# Reading a nanobody interface on a Pseudomonas hemagglutinin domain

A lone arginine stands out at this site, a positive charge on a loop beside strands rich in hydrophobic residues, glycine and asparagine. The target is a filamentous hemagglutinin N-terminal domain-containing protein from Pseudomonas, and the binder is a 116-residue nanobody (VHH).

Target sequence: GSGLSHNKFSDYNVGQQGVILNNATGRTQETQLGGIILGNPNLGGRAANVILNEVNGGSPSQLKGYTEVAGQSAHVIVANPYGVSCNGCGFINTPKATLTTGKPVVRV

Starting nanobody: QLQLVESGGGLVQAGGSLRLSCTASGSAYIMGWFRQGPGKEREFVAVINVDGGDTYYVDSVKGRFTISRDNAKNTLYLQMNSLKSEDTAVYYCAASQSPGMAYQYWGKGTRVTVSS

Structure prediction before any mutation:
Amino acid sequence: GSGLSHNKFSDYNVGQQGVILNNATGRTQETQLGGIILGNPNLGGRAANVILNEVNGGSPSQLKGYTEVAGQSAHVIVANPYGVSCNGCGFINTPKATLTTGKPVVRV
Amino acid sequence: QLQLVESGGGLVQAGGSLRLSCTASGSAYIMGWFRQGPGKEREFVAVINVDGGDTYYVDSVKGRFTISRDNAKNTLYLQMNSLKSEDTAVYYCAASQSPGMAYQYWGKGTRVTVSS
Repeated sequence: GSGLSHNKFSDYNVGQQGVILNNATGRTQETQLGGIILGNPNLGGRAANVILNEVNGGSPSQLKGYTEVAGQSAHVIVANPYGVSCNGCGFINTPKATLTTGKPVVRV
Repeated sequence: QLQLVESGGGLVQAGGSLRLSCTASGSAYIMGWFRQGPGKEREFVAVINVDGGDTYYVDSVKGRFTISRDNAKNTLYLQMNSLKSEDTAVYYCAASQSPGMAYQYWGKGTRVTVSS
């Protein structure tokens, strides 16, 4: 499709152990944070260029660890109108990370 | 929020078997087992996809450990056979709720001790 992976959450937080966003098209993928994962079948063989994490549950997001993109590098967006804080956060395998309180508008 | 609770750990003689369980508070997508031995970093053990159709194991447990799941009970299992002293560790369950995430939620662990 559009090269966009659009994830919707009621809550989105990153603890000190980190989180891994699955942008892997192979059967398995080694990761820096969490060993081996199985690839994401929803990619249909084509990794995303942008991973949008839209948060709508009314709680701010607390990012206290690393966010890793597994597989092909992608731009990571965390959008939470209730707030996003970074306290010891970081990103692995992403050319750009966007933390915003803006509501995303996706155009085809 | 997904909560994960491991059980089934204990003391077992080398060559013996244990079965670990991890009960999730709701539906999970990817589920996996990790372990942390004394003085070591946490390491990957095994992973299973949402329908149980694909699995992957670290080489050191291949042929001895079997990961499985029962989605009707929201429960992940690890059958551990032919246990060795190097399998001594706290075993952690990890899961995600979507294919776009991996190991989003973690349990508090269950201790396995293998005596010689």

All structures here, and all calls on whether binding rises, falls or stays level, come from computation rather than measurement. Numbering runs sequentially along each chain and follows no antibody scheme.

In the starting model, the nanobody's CDR3 loop pairs with a target strand, with G100 and A102 making backbone hydrogen bonds to the target's N22 and I20. CDR2 meets the arginine, R27, while CDR1 and several framework residues cover the target's stretch from G34 to L38. Each candidate is built on, and compared with, the best design so far, which I call the template.

## CDR3 along the target strand

Here's the takeaway for M101K with A102F: predicted binding deteriorates sharply. In the template, M101 lies against the target's F9, V19 and L21, and A102 sits on I20 and I37. The candidate yields no reliable bound structure, so there are no new contacts to read. A charge in a greasy patch and a large ring in place of a methyl group are both plausible problems, but this pair cannot separate them.

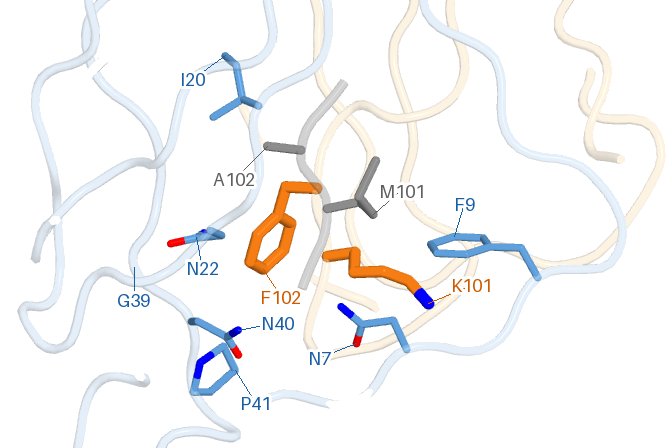
M101K and A102F near the target's F9, I20 and N22, with old side chains in gray, new ones in orange and target residues in blue. Here and below, any dashes link polar atoms that lie close in one sampled model; some don't hold up in repeat predictions, and the text doesn't count them.

In the P99Y and Y103F variant, predicted recognition of the target is poorer than in the template. Y99 keeps proline's backbone hydrogen bond to the target's N40 and its contact with N42, and also reaches P41. F103 still rests on the target's I37, but loses G34 and, lacking a hydroxyl, the hydrogen bond to the I36 backbone. That loss may outweigh the extra contact at 99.

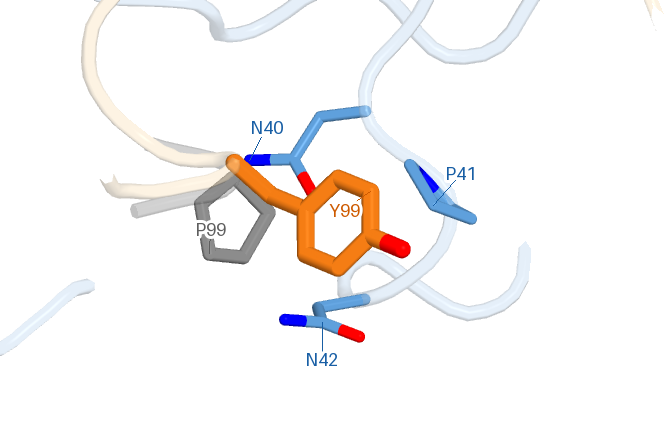
P99Y beside the target's N40, P41 and N42.

The P99N and A102E changes seem to help predicted binding. E102 preserves the backbone pairing with the target's I20 and the packing on I20 and I37, while its longer side chain lies against N22 and hydrogen bonds to it. N99 gives up the target's N40 and N42 and only grazes N7. Elsewhere, the binder's F44 gains contact with G35 of the target, and its D54 settles against R27. Glutamate is the tempting explanation, though the mutations arrive together. Both go into the template.

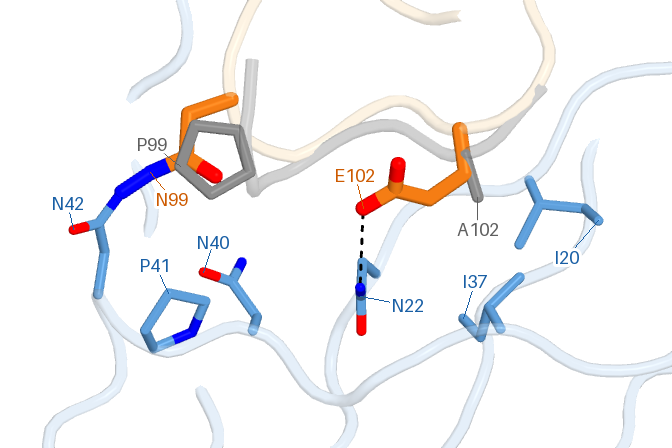
A102E and P99N with the target's I20, N22, I37, N40 and N42.

## The arginine and the hydrophobic patch

With D54W and M101S, modelled recognition is far poorer. In the template, D54 of CDR2 forms a salt bridge with the target's R27 and touches L38, while M101 covers F9, Y12, V19 and L21. The candidate cannot be placed on the target with confidence. Tryptophan has no charge to offer the arginine, and serine is small and polar for such a patch, so either could be responsible.

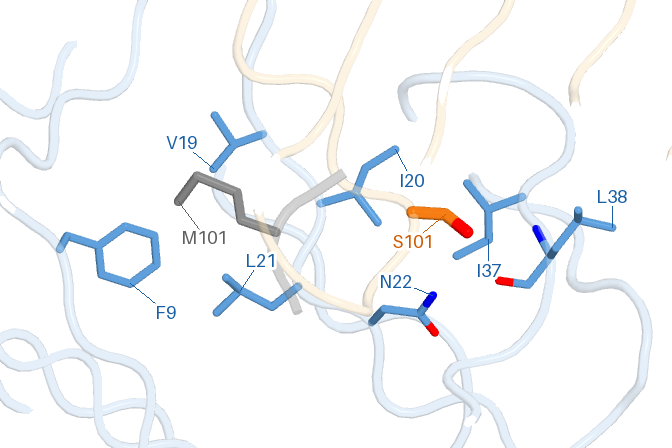
M101S near the target's F9, V19 and L21, with the variant laid onto the earlier design's pose.

D54Q and T55V in CDR2 make what is expected to be a poorer binder than the template. Q54 stays against the target's L38, but a neutral amide cannot keep the salt bridge to R27. The backbone of T55 also hydrogen bonds to that arginine, whereas V55 hardly reaches it. Since valine has the same backbone atoms, I suspect a small local shift on top of the missing charge.

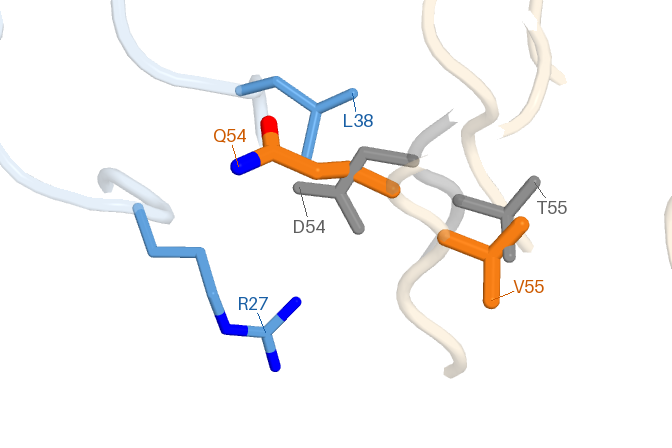
D54Q and T55V next to the target's R27 and L38.

The computed verdict on M101V with E102A is essentially unchanged binding. The shorter V101 retains only F9 of the target's hydrophobic patch, and A102 loses N22 while keeping its backbone pairing with I20. Meanwhile, the binder's N99 gains a backbone hydrogen bond to the target's N40 and contact with P41. These gains may offset the losses, although the contacts alone would not lead me to expect a tie. The template keeps M101 and E102.

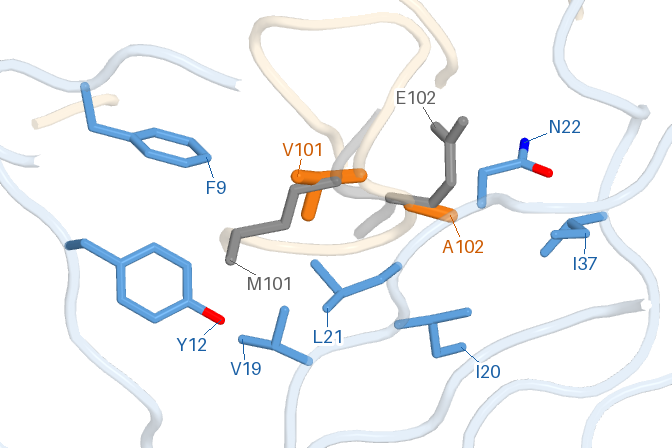
M101V and E102A among the target's F9, Y12, V19, I20, L21 and N22.

## CDR3 around the glycine

For N99T with G100I, the takeaway is that predicted binding deteriorates. Where N99 only skims the target, T99 hydrogen bonds to N40 and N42. I100 keeps glycine's backbone bond to the target's N22 and adds packing on N7, L21, N22 and I51. Farther off, however, the binder's I30 leaves the target's L38, and F44 leaves G35. One reading is that making room for a side chain at 100 disturbs the wider fit, so richer local contacts can mislead.

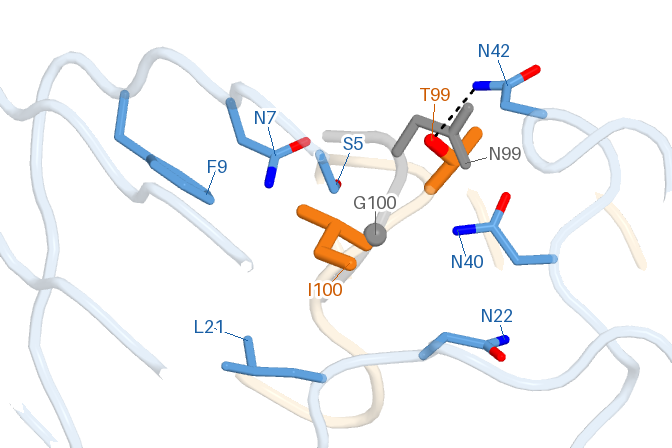
G100I and N99T with the target's N7, L21, N22, N40 and N42.

In the N99I and Y103R variant, computed recognition falls far below the template's. N99 has little contact to lose, but Y103 lies on the target's G34 and I37 and hydrogen bonds to the I36 backbone. No trustworthy complex emerges for the candidate. A flexible, charged arginine is plausibly a poor substitute for that ring, though isoleucine at 99 may contribute.

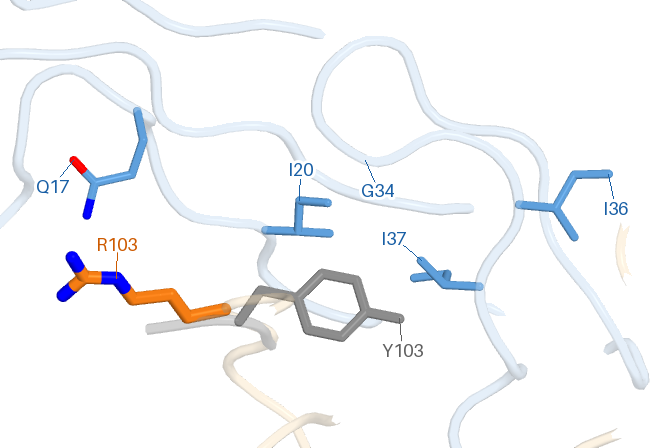
Y103R near the target's G34, I36 and I37.

The S98T and G100R changes seem to hurt predicted binding badly. Neither serine nor threonine at 98 holds a steady contact with the target. R100 retains the backbone bond to the target's N22 and adds packing on N7. The binder's N99 also gains a hydrogen bond to N40, while its D54 loses packing against R27. These modest differences do not explain so large a drop. Possibly the loop needs the compactness or backbone freedom of glycine.

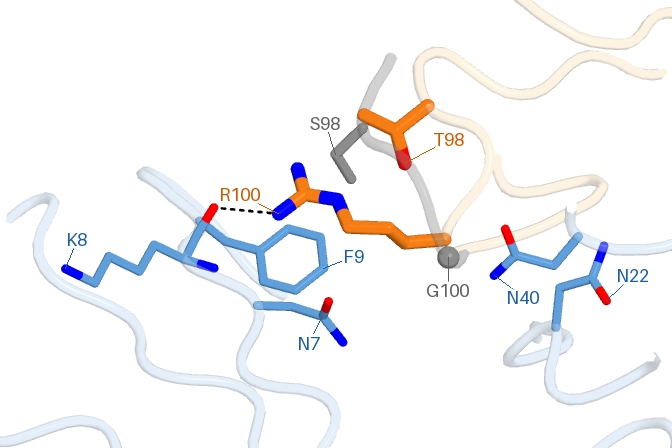
G100R and S98T near the target's N7, F9, N22 and N40.

With N99P and M101I, modelled recognition is better. The restored proline trades a glancing contact with the target's N7 for packing on N42. I101 covers the same target residues as methionine, namely F9, Y12, V19 and L21, while the binder's I30 slips away from L38. The contacts show no obvious net gain. Proline restricts the backbone and isoleucine is less flexible than methionine, so the loop may cost less to order. Both mutations are carried forward.

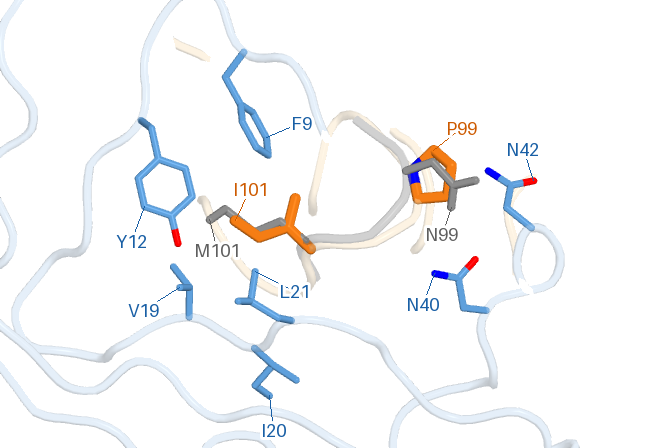
M101I and N99P with the target's F9, Y12, V19, L21 and N42.

## CDR1 and the neighboring CDR3

I30E, in CDR1, gives what is predicted to be a better binder than the template. I30 only brushes the target's L38, whereas E30 lies against it and hydrogen bonds to its backbone. This mutation stands alone, so it earns the credit. Even a hydrophobic residue offers polar main-chain atoms, and glutamate seems to suit both features, with methylene groups for packing and a carboxylate to accept the bond. E30 joins the template.

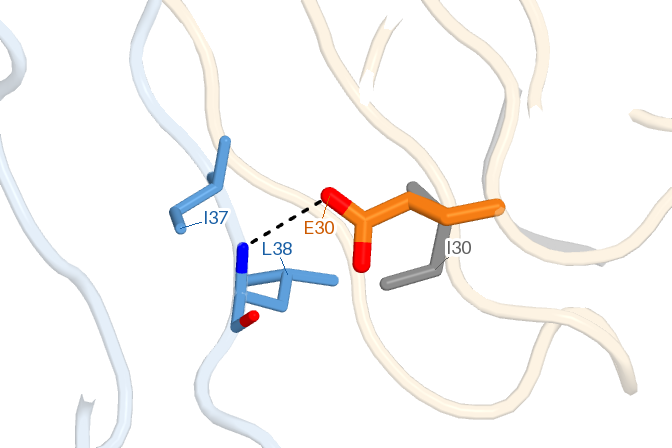
I30E beside the target's I37 and L38.

The verdict on S98F with G100T is greatly reduced predicted binding. F98 turns a faint contact with the target's F9 into proper packing, and T100 keeps the backbone bond to N22 while touching N7. Nothing in those contacts accounts for the drop. Still, isoleucine, arginine and threonine at 100 all appear in losing candidates. That suggests a preference for glycine, with the caveat that each has a companion mutation.

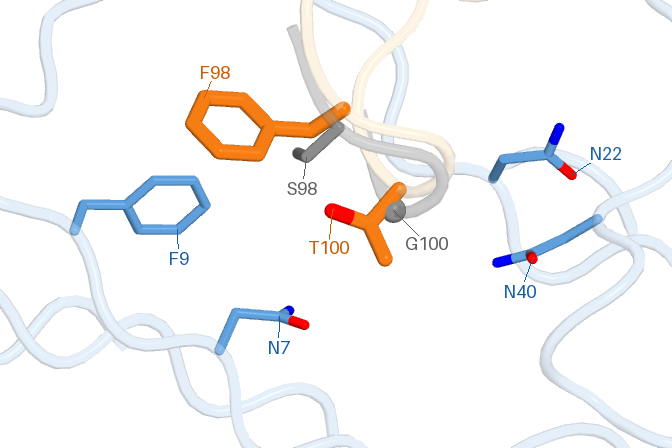
G100T and S98F near the target's N7, F9 and N22.

Here's the takeaway for E102V: computed binding deteriorates. Valine maintains the backbone pairing with the target's I20 and the packing on I20 and I37, but loses both the contact and the hydrogen bond with N22. The binder's E30 also stops packing against the target's L38. This supports a role for glutamate's reach and polar tip, although the earlier tie involving E102A suggests that the cost depends on the rest of the loop.

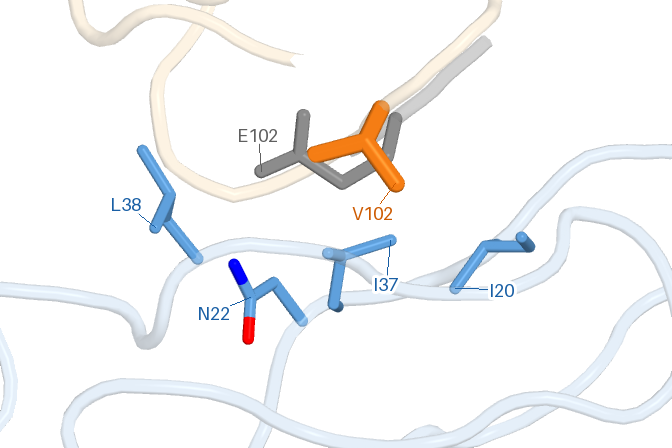
E102V with the target's I20, N22, I37 and L38.

## CDR2, CDR1 and the rim of the site

In the D54E and I101V variant, predicted recognition is poorer than in the template. E54 preserves the salt bridge to the target's R27. V101, a carbon smaller than isoleucine, holds F9 and L21 but loses Y12 and V19, and the binder's Q104 picks up contact with V19. Thinner coverage of the patch is a reasonable suspect. However, valine also appears in the earlier tie, and the longer acid at 54 may have its own cost.

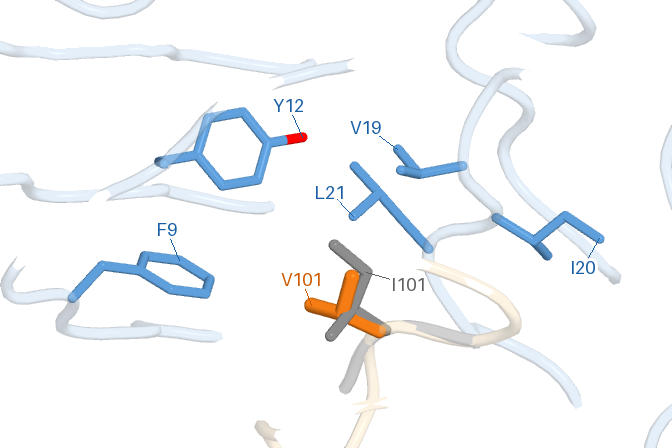
I101V against the target's F9, Y12, V19 and L21.

The D54Q change on its own seems to hurt a great deal in the prediction. Aspartate's salt bridge with the target's R27 disappears, leaving glutamine in only marginal contact with L38. With T55 untouched this time, the loss belongs to position 54. The simplest inference is that the arginine needs a negatively charged partner and that polarity alone is insufficient.

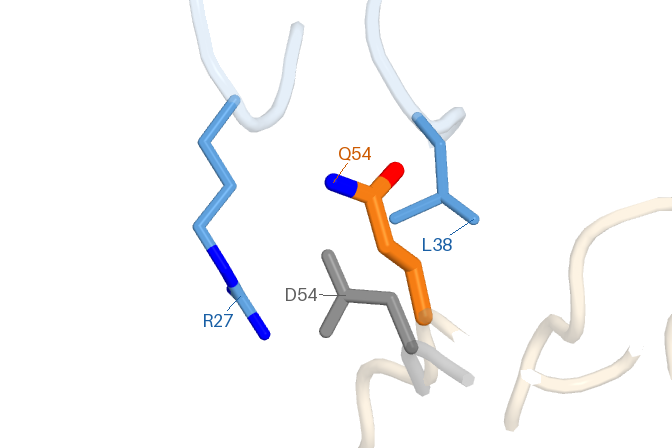
D54Q beside the target's R27 and L38.

With Y29L in CDR1, modelled recognition is much poorer. Y29 only grazes the target's P41, and L29 has no lasting target contact. Next door, though, E30 loses its hydrogen bond to the target's L38 backbone, and new packing by the binder's D54 on L38 and S98 on F9 does not compensate. The aromatic ring may help hold CDR1 in shape, a job that its direct contacts would not reveal.

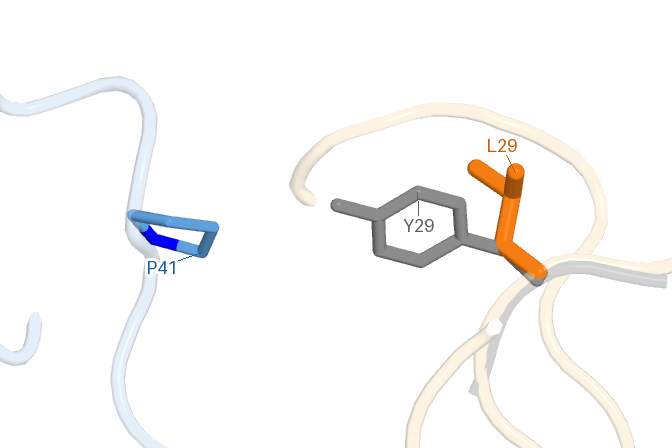
Y29L near the target's P41.

E30V and P99Y together make what is expected to be a far poorer binder than the template. V30 loses both the hydrogen bond and the packing at the target's L38. Position 99 stays peripheral, with proline lightly touching the target's N22, N40 and N42, and tyrosine skimming N7 and N42. Losing glutamate fits the I30E result, but tyrosine at 99 also appears in an earlier losing pair and cannot be cleared.

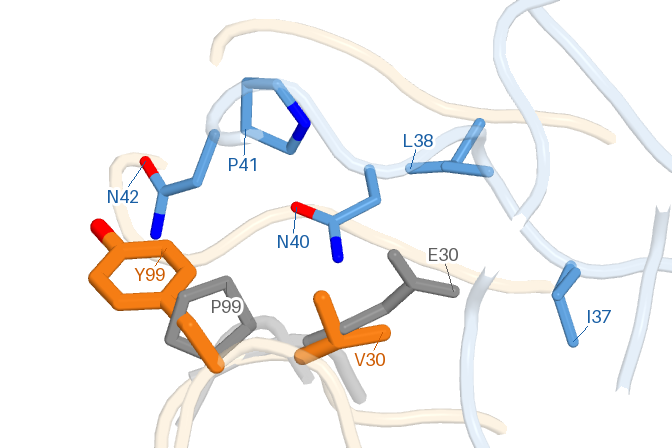
P99Y and E30V with the target's L38, N40, P41 and N42.

The computed verdict on D54G with Y56R is sharply reduced binding. G54 gives up the salt bridge to the target's R27, and R56 meets L38 in place of tyrosine's partners, T28 and I36. The nanobody shifts, bringing its F34 against the target's I37 and its F44 into a backbone bond with I36. In this arrangement, the binder's E30 loses L38, F44 loses G35, and framework E41 approaches the like charge of the target's own E30. The old CDR2 contacts may therefore help set the orientation of the whole domain.

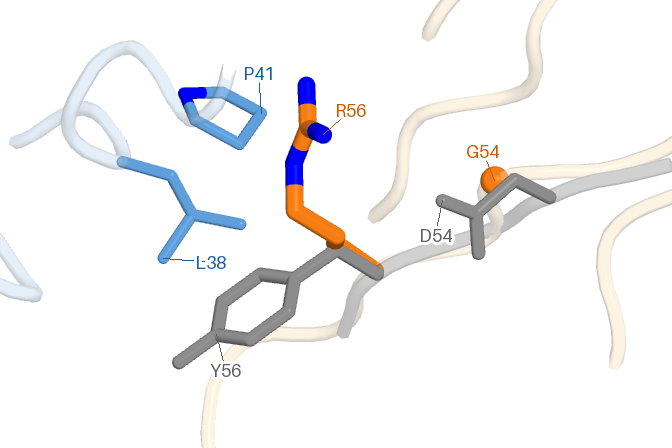
Y56R and D54G near the target's L38 and P41, with the old binder laid onto the new pose.

## The whole interface

The best design overall is the template established by I30E. It differs from the start by I30E, M101I and A102E, with position 99 back at proline. Its predicted binding is far better than that of the starting nanobody, and its interface is modelled with confidence.

Final nanobody: QLQLVESGGGLVQAGGSLRLSCTASGSAYEMGWFRQGPGKEREFVAVINVDGGDTYYVDSVKGRFTISRDNAKNTLYLQMNSLKSEDTAVYYCAASQSPGIEYQYWGKGTRVTVSS

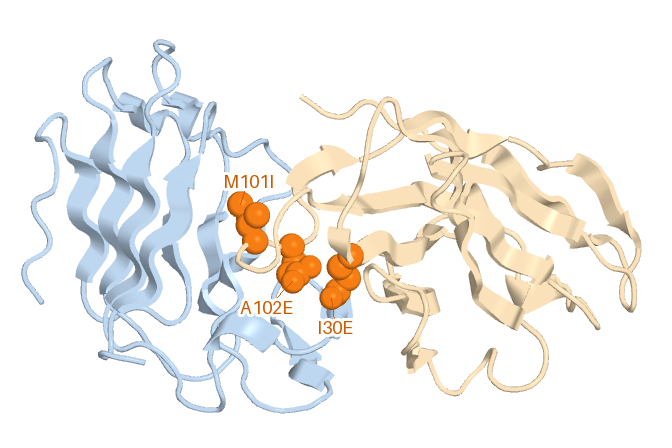
The whole final complex, with the target in pale blue, the binder in pale orange and the side chains that differ from the start as orange spheres.

The predictions favor a CDR3 that pairs its backbone with the target's I20 and N22. Within that loop, they favor glycine at 100, a hydrophobic residue such as isoleucine at 101 to span the target's F9, Y12, V19 and L21, and glutamate at 102 to reach N22. Tyrosine at 103 supplies a ring for the target's I37 and a hydroxyl for the I36 backbone.

Outside CDR3, they favor aspartate at 54 opposite the target's R27, glutamate at 30 against L38, and tyrosine at 29 despite its slight contact. The binder's T55 adds a backbone bond to R27, while its F34, F44, V47, Y56 and W106 provide the surrounding aromatic and aliphatic packing.

The clearest things to avoid, each predicted from a single mutation, are a neutral amide at 54, leucine at 29 and valine at 102. Paired mutations also argue, less directly, against any of the tested side chains at 100, charged or small polar residues at 101, and replacing the tyrosines at 56 and 103.